Target, a C-type lysozyme inhibitor domain-containing protein from Cyanophyceae: MKTLLKKSALLLALPICALANFSLPASADSTADLILSTRCQGGYNINIWKKKASGELLYRSTSSNGNLSLGGGTSKATEGVRVYKFRKGNYEYWVWDGTLDSPKSGTLEVYKNNRILMQKSCTKS

Starting binder, a nanobody of 113 residues: QVQLQESGGGLVQAGGSLRLSCAASGNDKSLSRMGWYRQAPGKEREFVAAILWGGTTYYADSVKGRFTISRDNAKNTVYLQMNSLKPEDTAVYYCASLPSNYWGQGTQVTVSS

Backbone model:
């Protein structure tokens, strides 16, 4: 919305070599560990990353319906099954790492205003 | 918040059947994954069965083929049909809402030989 005040700061003193050689990595993935990679029905591919410095959890998905990148995730383990939870507005994205009887399986769940919109079975990559 | 109330436990002979019910209050998110666990005296609580909102089910190996979990989303009720009961199935059975970690108070199932 706001915060366009600092556009001119990039003009001031960029060393050409630093910019040319060390373009910022395309994503936070270069500074993060991949902790879950899973392929979900409906063509959704989900990666969960954890930032090395902060421990922040990151959600990255690709699909025919588009890509989605979220941060600020949380996780909880209950009875040996871990879930990663991400929020965007009134949407929540839950990625289950395993199922109650299969550690190689998982689930993608999407909620809007606490109502389920999507539930897809997943297989860990 | 989630409230869970189990019913249908009791005493039954080996080879018999019981049907447990779990009446739940909550929203789609809080009830998205419902399960049954059991705890026999002196043992750790163990997983029995689970069902997702969409109807996908999971079972412990010890109950596969004998127990069936189902749900009625209109009534917010989860069922466990237990057939071919064995004395080893004797336990307190708990309904649970995951990942919210809400648990019912349990219902006793006793299978006599």
């Amino acid at each position: 919305m706001k915060t366009l005040l600092k556009k001119s700061a990039l003009l001031l003193a960029l060393p050409i070599c630093a910019l040319a050689n060390f373009s910022l990595p395309a994503s936070a993935d270069s500074t993060a560990d991949l902790i879950l990679s899973t392929r979900c029905q409906g063509g959704y591919n989900i990666n969960i990353w954890k930032k090395k410095a902060s421990g922040e959890l990151l959600y990255r998905s690709t699909s025919s319906n588009g890509n989605l990148s979220l941060g600020g995730g949380t996780s909880k383990a209950t009875e040996g099954v871990r879930v990663y939870k991400f929020r965007k507005g009134n949407y929540e994205y839950w990625v289950w790492d395993g199922t109650l009887d299969s550690p190689k399986s998982g689930t993608l769940e999407v909620y809007k205003n606490n109502r389920i919109l999507m539930q897809k079975s997943c297989t860990k990559s | 918040q989630v409230q869970l109330q189990e019913s249908g436990g009791g005493l039954v002979q080996a080879g018999g059947s019981l049907r447990l019910s779990c009446a739940a209050s909550g929203n789609d998110k809080s009830l998205s994954r419902m399960g049954w666990y059991r705890q026999a005296p002196g043992k750790e609580r163990e997983f029995v069965a689970a069902i997702l909102w969409g109807g996908t089910t999971y079972y412990a190996d010890s109950v596969k083929g004998r127990f069936t979990i189902s749900r009625d989303n209109a009534k917010n009720t989860v069922y466990l049909q237990m057939n071919s009961l064995k004395p080893e199935d004797t336990a307190v059975y708990y309904c649970a809402s995951l990942p919210s970690n809400y648990w019912g108070q349990g219902t006793q199932v006793t299978v006599s030989s």

The site lies mostly on target strands, where aromatic Trp94, Trp96 and Tyr111 sit among charged residues such as Glu92, Glu109 and Arg115. Loops contribute Glu79, Asp101 and Asn114. The starting nanobody reaches this surface with all three CDR loops and part of its framework.

Every structure and outcome here is a computer prediction, and none has been checked by experiment. Each variant is built on, and compared with, the best design so far, called the incumbent. Substitutions are always in the binder, and numbering runs sequentially along each chain rather than following an antibody scheme.

## Variant 1

What does Lys29Arg/Tyr58Asn, in CDR1 and CDR2, do to the starting design?

Result: Computed binding goes down, and the variant cannot be placed reliably on the target. In the incumbent, Lys29 forms a salt bridge with target Glu92 and lies against Trp94, Tyr111 and Asn114, while binder Tyr58 rests on target Thr99 and Asp101. Arginine keeps the charge with a broader tip, and asparagine gives up the ring. Either could be responsible.

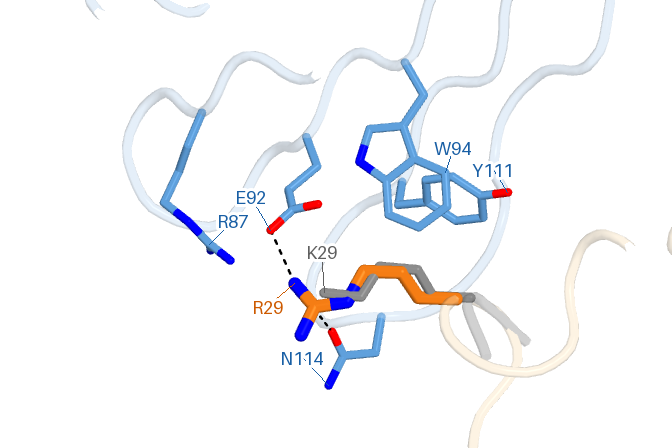
Lys29Arg near target Glu92, Trp94 and Tyr111, with the old side chain gray, the new one orange and target residues blue. The close-ups each come from a single predicted structure, whose polar contacts are dashed; the text follows the consensus of the predictions, so the two can differ.

## Variant 2

How does Ser100Leu in CDR3 fare?

Result: Predicted binding is about the same, so the starting design stays. Serine only grazes target Lys76, and leucine only grazes Lys76 and Lys85. At this fringe position, the larger hydrophobic group apparently finds little to bury against.

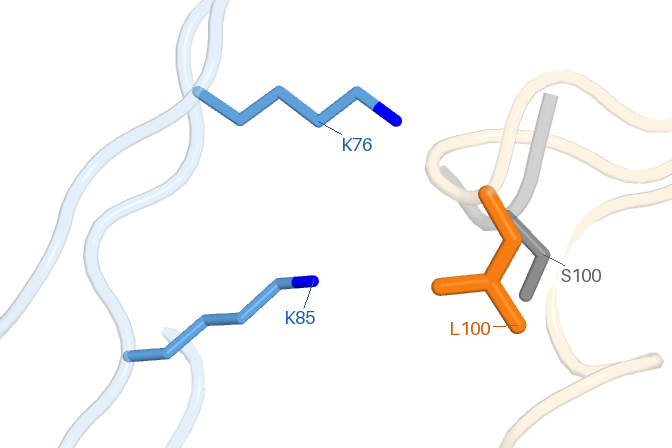
Ser100Leu beside target Lys76 and Lys85.

## Variant 3

What happens with Pro99Gly, also in CDR3?

Result: Computed binding holds roughly level, and the substitution is not kept. Proline lies against target Trp94 and Trp96, with a backbone hydrogen bond to Lys76, whereas glycine just brushes Lys85 and Trp96. Other links disappear too, including binder Arg45's salt bridge to target Glu79. The contacts do not explain why these losses cost so little.

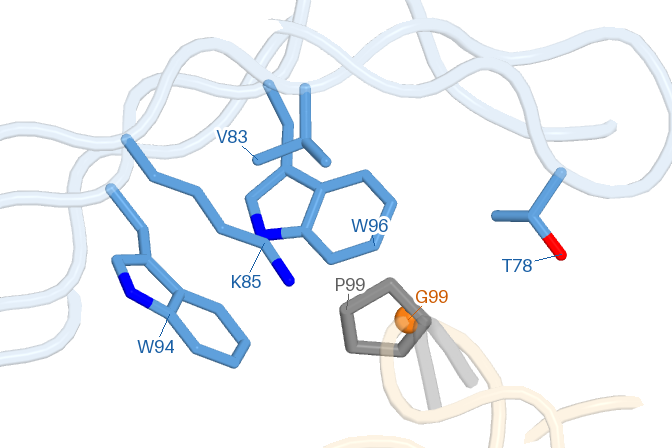
Pro99Gly with target Val83, Lys85, Trp94 and Trp96.

## Variant 4

What is the effect of Ser32Asp/Leu98Pro, spanning CDR1 and CDR3?

Result: The pair is predicted to weaken binding greatly, leaving no dependable model of the complex. Binder Ser32 normally hydrogen-bonds to target Tyr111, and binder Leu98 touches target Leu100. Aspartate may be repelled by nearby target Glu109, and proline may distort CDR3, but their effects cannot be separated.

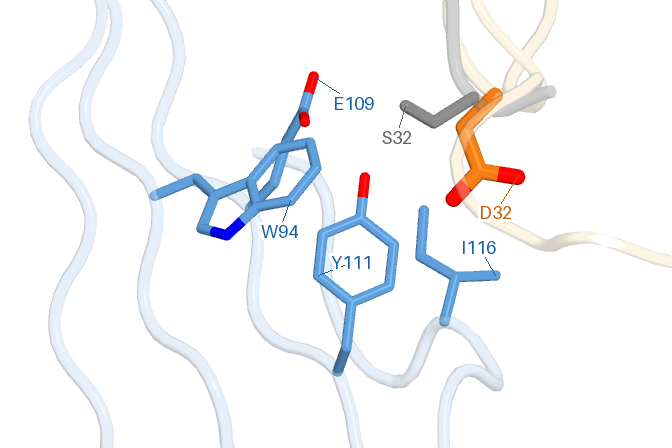
Ser32Asp laid onto the earlier design's pose, near target Glu109 and Tyr111.

## Variant 5

How does CDR1 respond to Asp28Ile?

Result: Computed binding falls sharply, and the binder's placement becomes uncertain. Asp28 lies along target Arg115 and Ile116, hydrogen-bonding to Ile116's backbone, while its own backbone pairs with Asn114. Isoleucine's side chain cannot accept a hydrogen bond, which probably matters here.

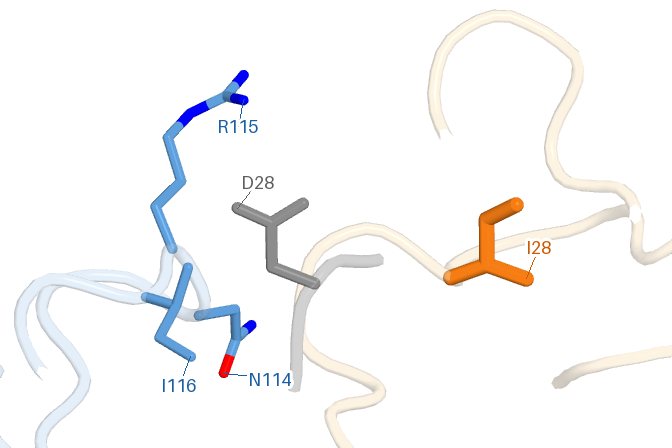
Asp28Ile laid onto the earlier design's pose, beside target Asn114, Arg115 and Ile116.

## Variant 6

What follows from Ser32Phe/Ser100Thr?

Result: A large drop in binding is predicted, with no trustworthy pose. Phenylalanine replaces the hydroxyl that bonds to target Tyr111 with a bulky ring. Since binder position 100 has already tolerated leucine, Phe32 is the likelier cause, though the pair cannot establish that.

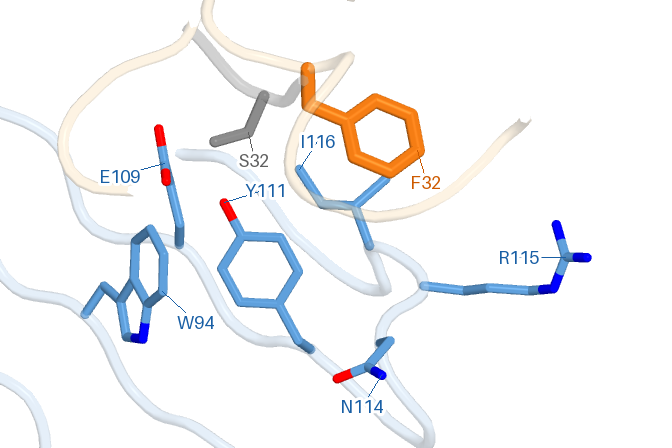
Ser32Phe among target Trp94, Glu109, Tyr111 and Ile116.

## Variant 7

What does an aromatic side chain do in Asp28Phe?

Result: It is predicted to weaken binding severely, and no clear binding arrangement emerges. Like isoleucine, phenylalanine removes the carboxylate beside target Arg115 and the Ile116 backbone. Two differently shaped hydrophobic residues fare alike, suggesting that this position needs polar character.

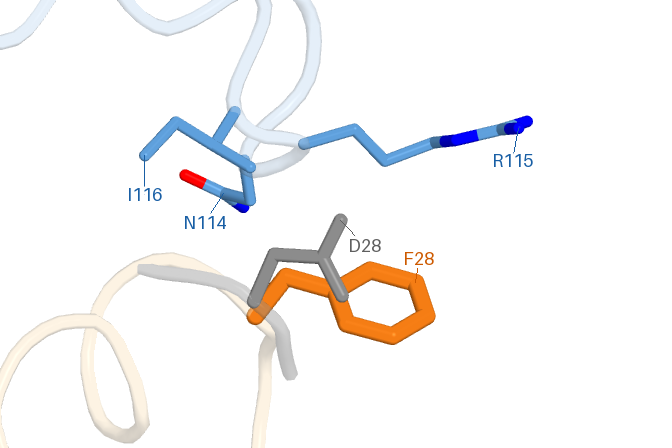
Asp28Phe beside target Asn114, Arg115 and Ile116.

## Variant 8

How does Ser32Ile fare on its own?

Result: Computed binding goes far down, again without a reliable pose. Here the loss belongs to binder position 32 alone. Isoleucine adds branched bulk and cannot make serine's hydrogen bond to target Tyr111, so the spot seems to favor a small, polar side chain.

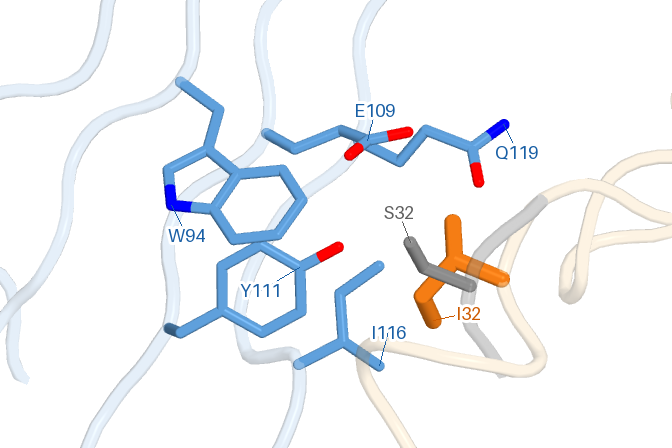
Ser32Ile near target Trp94, Glu109 and Tyr111.

## Variant 9

What does Leu52Phe change in CDR2?

Result: It is predicted to strengthen binding, and this variant becomes the incumbent. Leucine contacts only target Gln119, while phenylalanine also reaches Trp96 and Thr107. Its broad ring plausibly covers the exposed tryptophan better.

The surrounding interface adjusts as well. Binder Ser32 gains a hydrogen bond to target Glu109, and binder Arg33 meets target Val81, although CDR1 loses its backbone pairing with target Asn114. Binder Pro99 now nestles among target Lys76, Ala77, Thr78, Val81, Val83 and Trp96.

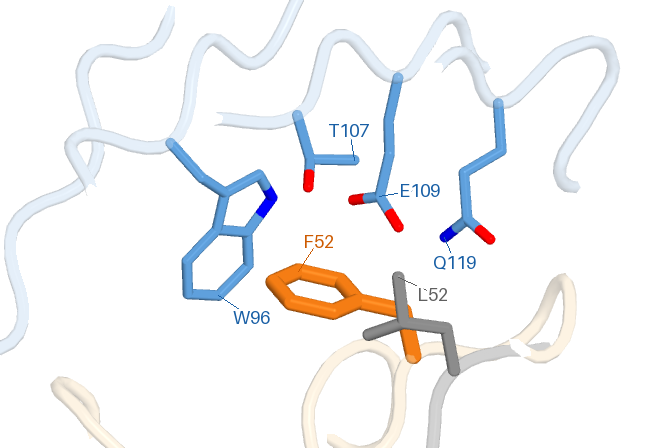
Leu52Phe with target Trp96, Thr107 and Gln119.

## Variant 10

With Phe52 in place, what does Asp28Glu/Ser100Leu do?

Result: Computed binding goes down. The incumbent's Asp28 now makes only glancing contact, whereas the longer glutamate forms a salt bridge with target Arg115 and a hydrogen bond to Ile116's backbone. Binder Leu100 merely skims target Lys76 and Lys85. Meanwhile, binder Phe52 loses target Trp96, and binder Ser32 loses its bond to Glu109. These losses may outweigh the gains, but neither substitution can be singled out.

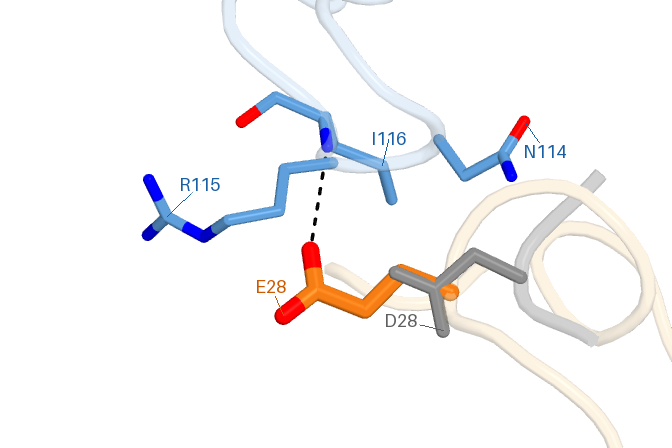
Asp28Glu beside target Asn114, Arg115 and Ile116.

## Variant 11

How does the incumbent respond to Pro99Ala?

Result: Predicted binding drops steeply, and the binder shifts on the target. Proline's ring sits against target Val81, Val83 and Trp96, and its backbone hydrogen-bonds to Thr78. Alanine contacts only Trp94, and binder Ser32's bond to target Glu109 goes too. The incumbent's pose probably depends on proline's shape and rigidity.

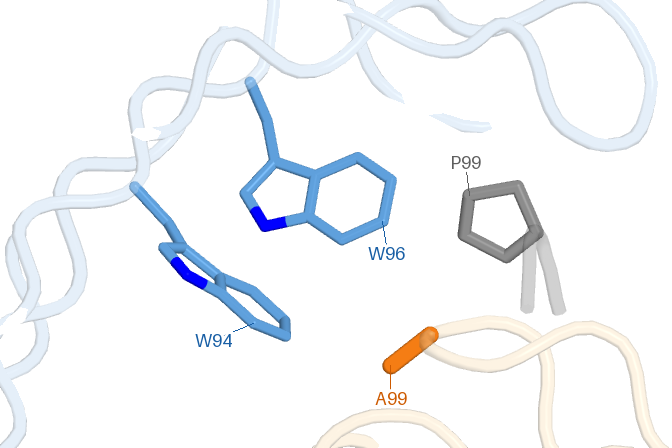
Pro99Ala near target Trp94 and Trp96, with the old binder laid onto the new pose.

## Variant 12

What comes of Ser32Phe/Tyr58Thr?

Result: The combination is predicted to weaken binding greatly, and the complex cannot be modelled with confidence. In the incumbent, Ser32 hydrogen-bonds to target Glu109 and Tyr111, while Tyr58 lies against target Ser102 and Ser105 and bonds to Thr107. Phenylalanine lacks serine's hydroxyl and threonine lacks tyrosine's reach, so both could contribute.

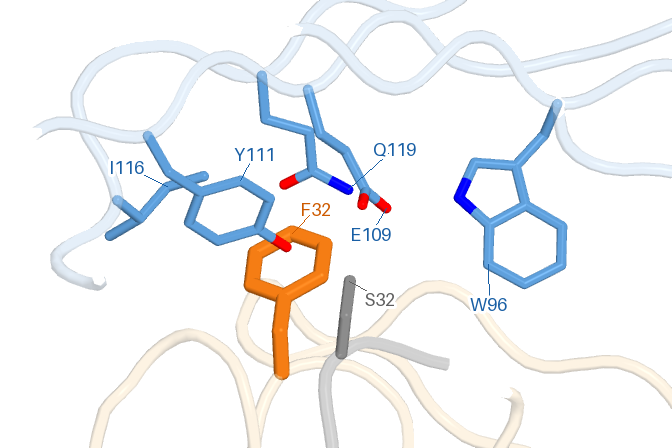
Ser32Phe near target Trp96, Glu109 and Tyr111.

## Variant 13

What happens when two earlier substitutions meet in Asp28Glu/Pro99Ala?

Result: Computed binding is about unchanged, and the incumbent stays. The pose shifts, with Ala99 again touching only target Trp94. Binder Glu28, however, settles against target Arg115 and Ile116 and bonds to the latter's backbone. Because Pro99Ala alone fares far worse, glutamate evidently compensates in this setting, perhaps by securing CDR1.

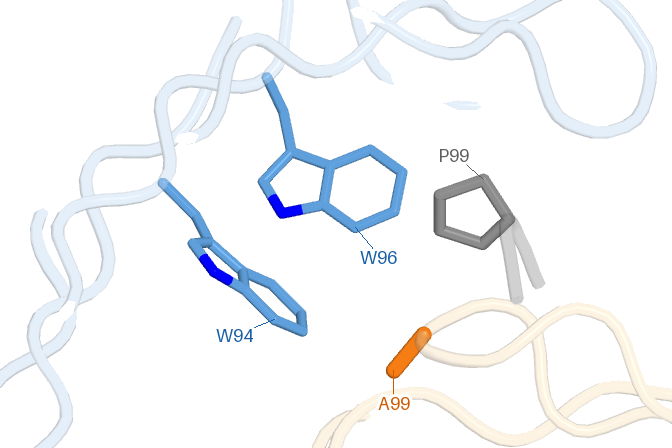
Pro99Ala near target Trp94 and Trp96, with the old binder laid onto the new pose.

## Variant 14

What does the isomer swap Leu98Ile do in CDR3?

Result: Computed binding falls heavily, and no convincing pose remains. The incumbent's Leu98 rests against target Glu79 and Val81. Isoleucine is similarly hydrophobic but branches closer to the backbone, which might disturb the loop beside binder Pro99. The contacts alone do not account for so large an effect.

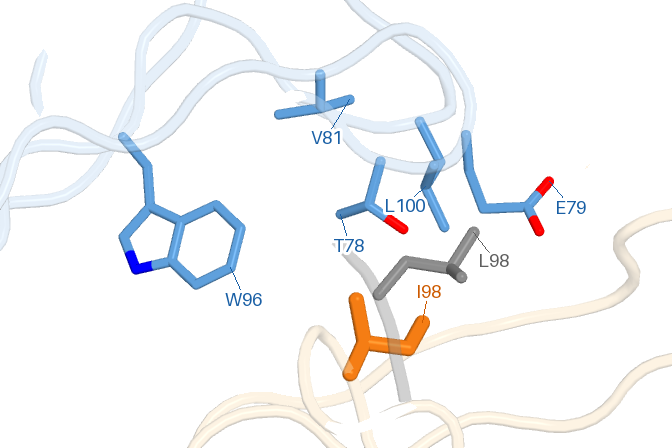
Leu98Ile with target Thr78, Glu79 and Val81.

## Variant 15

How does Pro99Gly fare in the presence of Phe52?

Result: This time it is predicted to weaken binding greatly, leaving the pose unresolved. Glycine loosens the loop and removes the ring that meets target Val81, Val83 and Trp96. The same substitution is neutral in the starting design, so proline appears to matter more once it occupies this closer-fitting position.

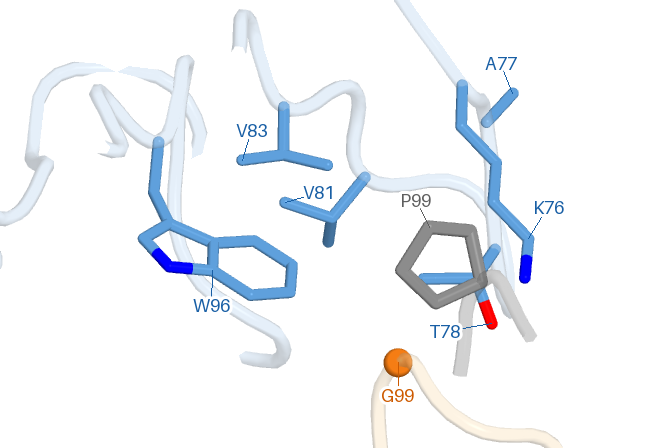
Pro99Gly among target Thr78, Val81, Val83 and Trp96.

## Variant 16

What is the effect of Asp28Glu/Asn101Asp, in CDR1 and CDR3?

Result: Computed binding goes up, and the variant becomes the incumbent. Where aspartate makes only light contact, Glu28 forms a salt bridge with target Arg115 and bonds to Ile116's backbone. Binder residue 101 just brushes target Thr78 before and after, and binder Thr56 gains a hydrogen bond to target Gln119. Glu28 offers the more visible explanation, but it makes the same contacts in the weaker Variant 10, so the credit stays with the pair.

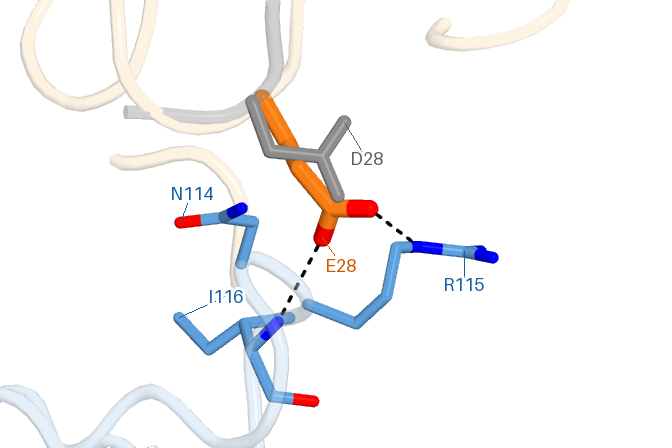
Asp28Glu beside target Asn114, Arg115 and Ile116.

## What the target wants

The best design carries Asp28Glu/Leu52Phe/Asn101Asp. Its interface is modelled with confidence, and its predicted binding is far stronger than the starting design's.

Final sequence: QVQLQESGGGLVQAGGSLRLSCAASGNEKSLSRMGWYRQAPGKEREFVAAIFWGGTTYYADSVKGRFTISRDNAKNTVYLQMNSLKPEDTAVYYCASLPSDYWGQGTQVTVSS

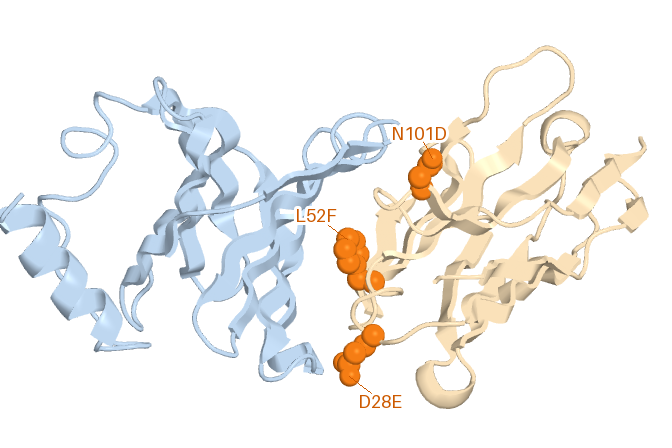
The whole final complex, with the target pale blue, the binder pale orange and side chains that differ from the start as orange spheres.

The predictions favor hydrophobic cover around target Trp96. Binder position 52 does better with an aromatic ring, the only substitution that improves the design by itself. With that ring present, proline at 99 suits the patch around target Val81 and Val83, with leucine beside it at 98.

Around this center, the models favor matched polar groups. Binder position 28 suits an acid, with glutamate reaching target Arg115, and position 32 suits a small hydroxyl facing Glu109 and Tyr111. Binder Lys29 pairs with target Glu92, and binder Tyr58 bonds to target Gly106 and Thr107; both look worth keeping, though neither is changed alone. Untested contacts include salt bridges from binder Arg33 and Arg45 to target Asp101 and Glu79, respectively, and hydrogen bonds from CDR2 to target Gln119.

The predictions argue against hydrophobic replacements at binder positions 28 and 32, isoleucine at 98, and trimming Pro99 once Phe52 is present. Extra bulk at 100 brings no computed benefit. Since the same substitution can fare differently on different backgrounds, each is best judged again whenever the interface changes.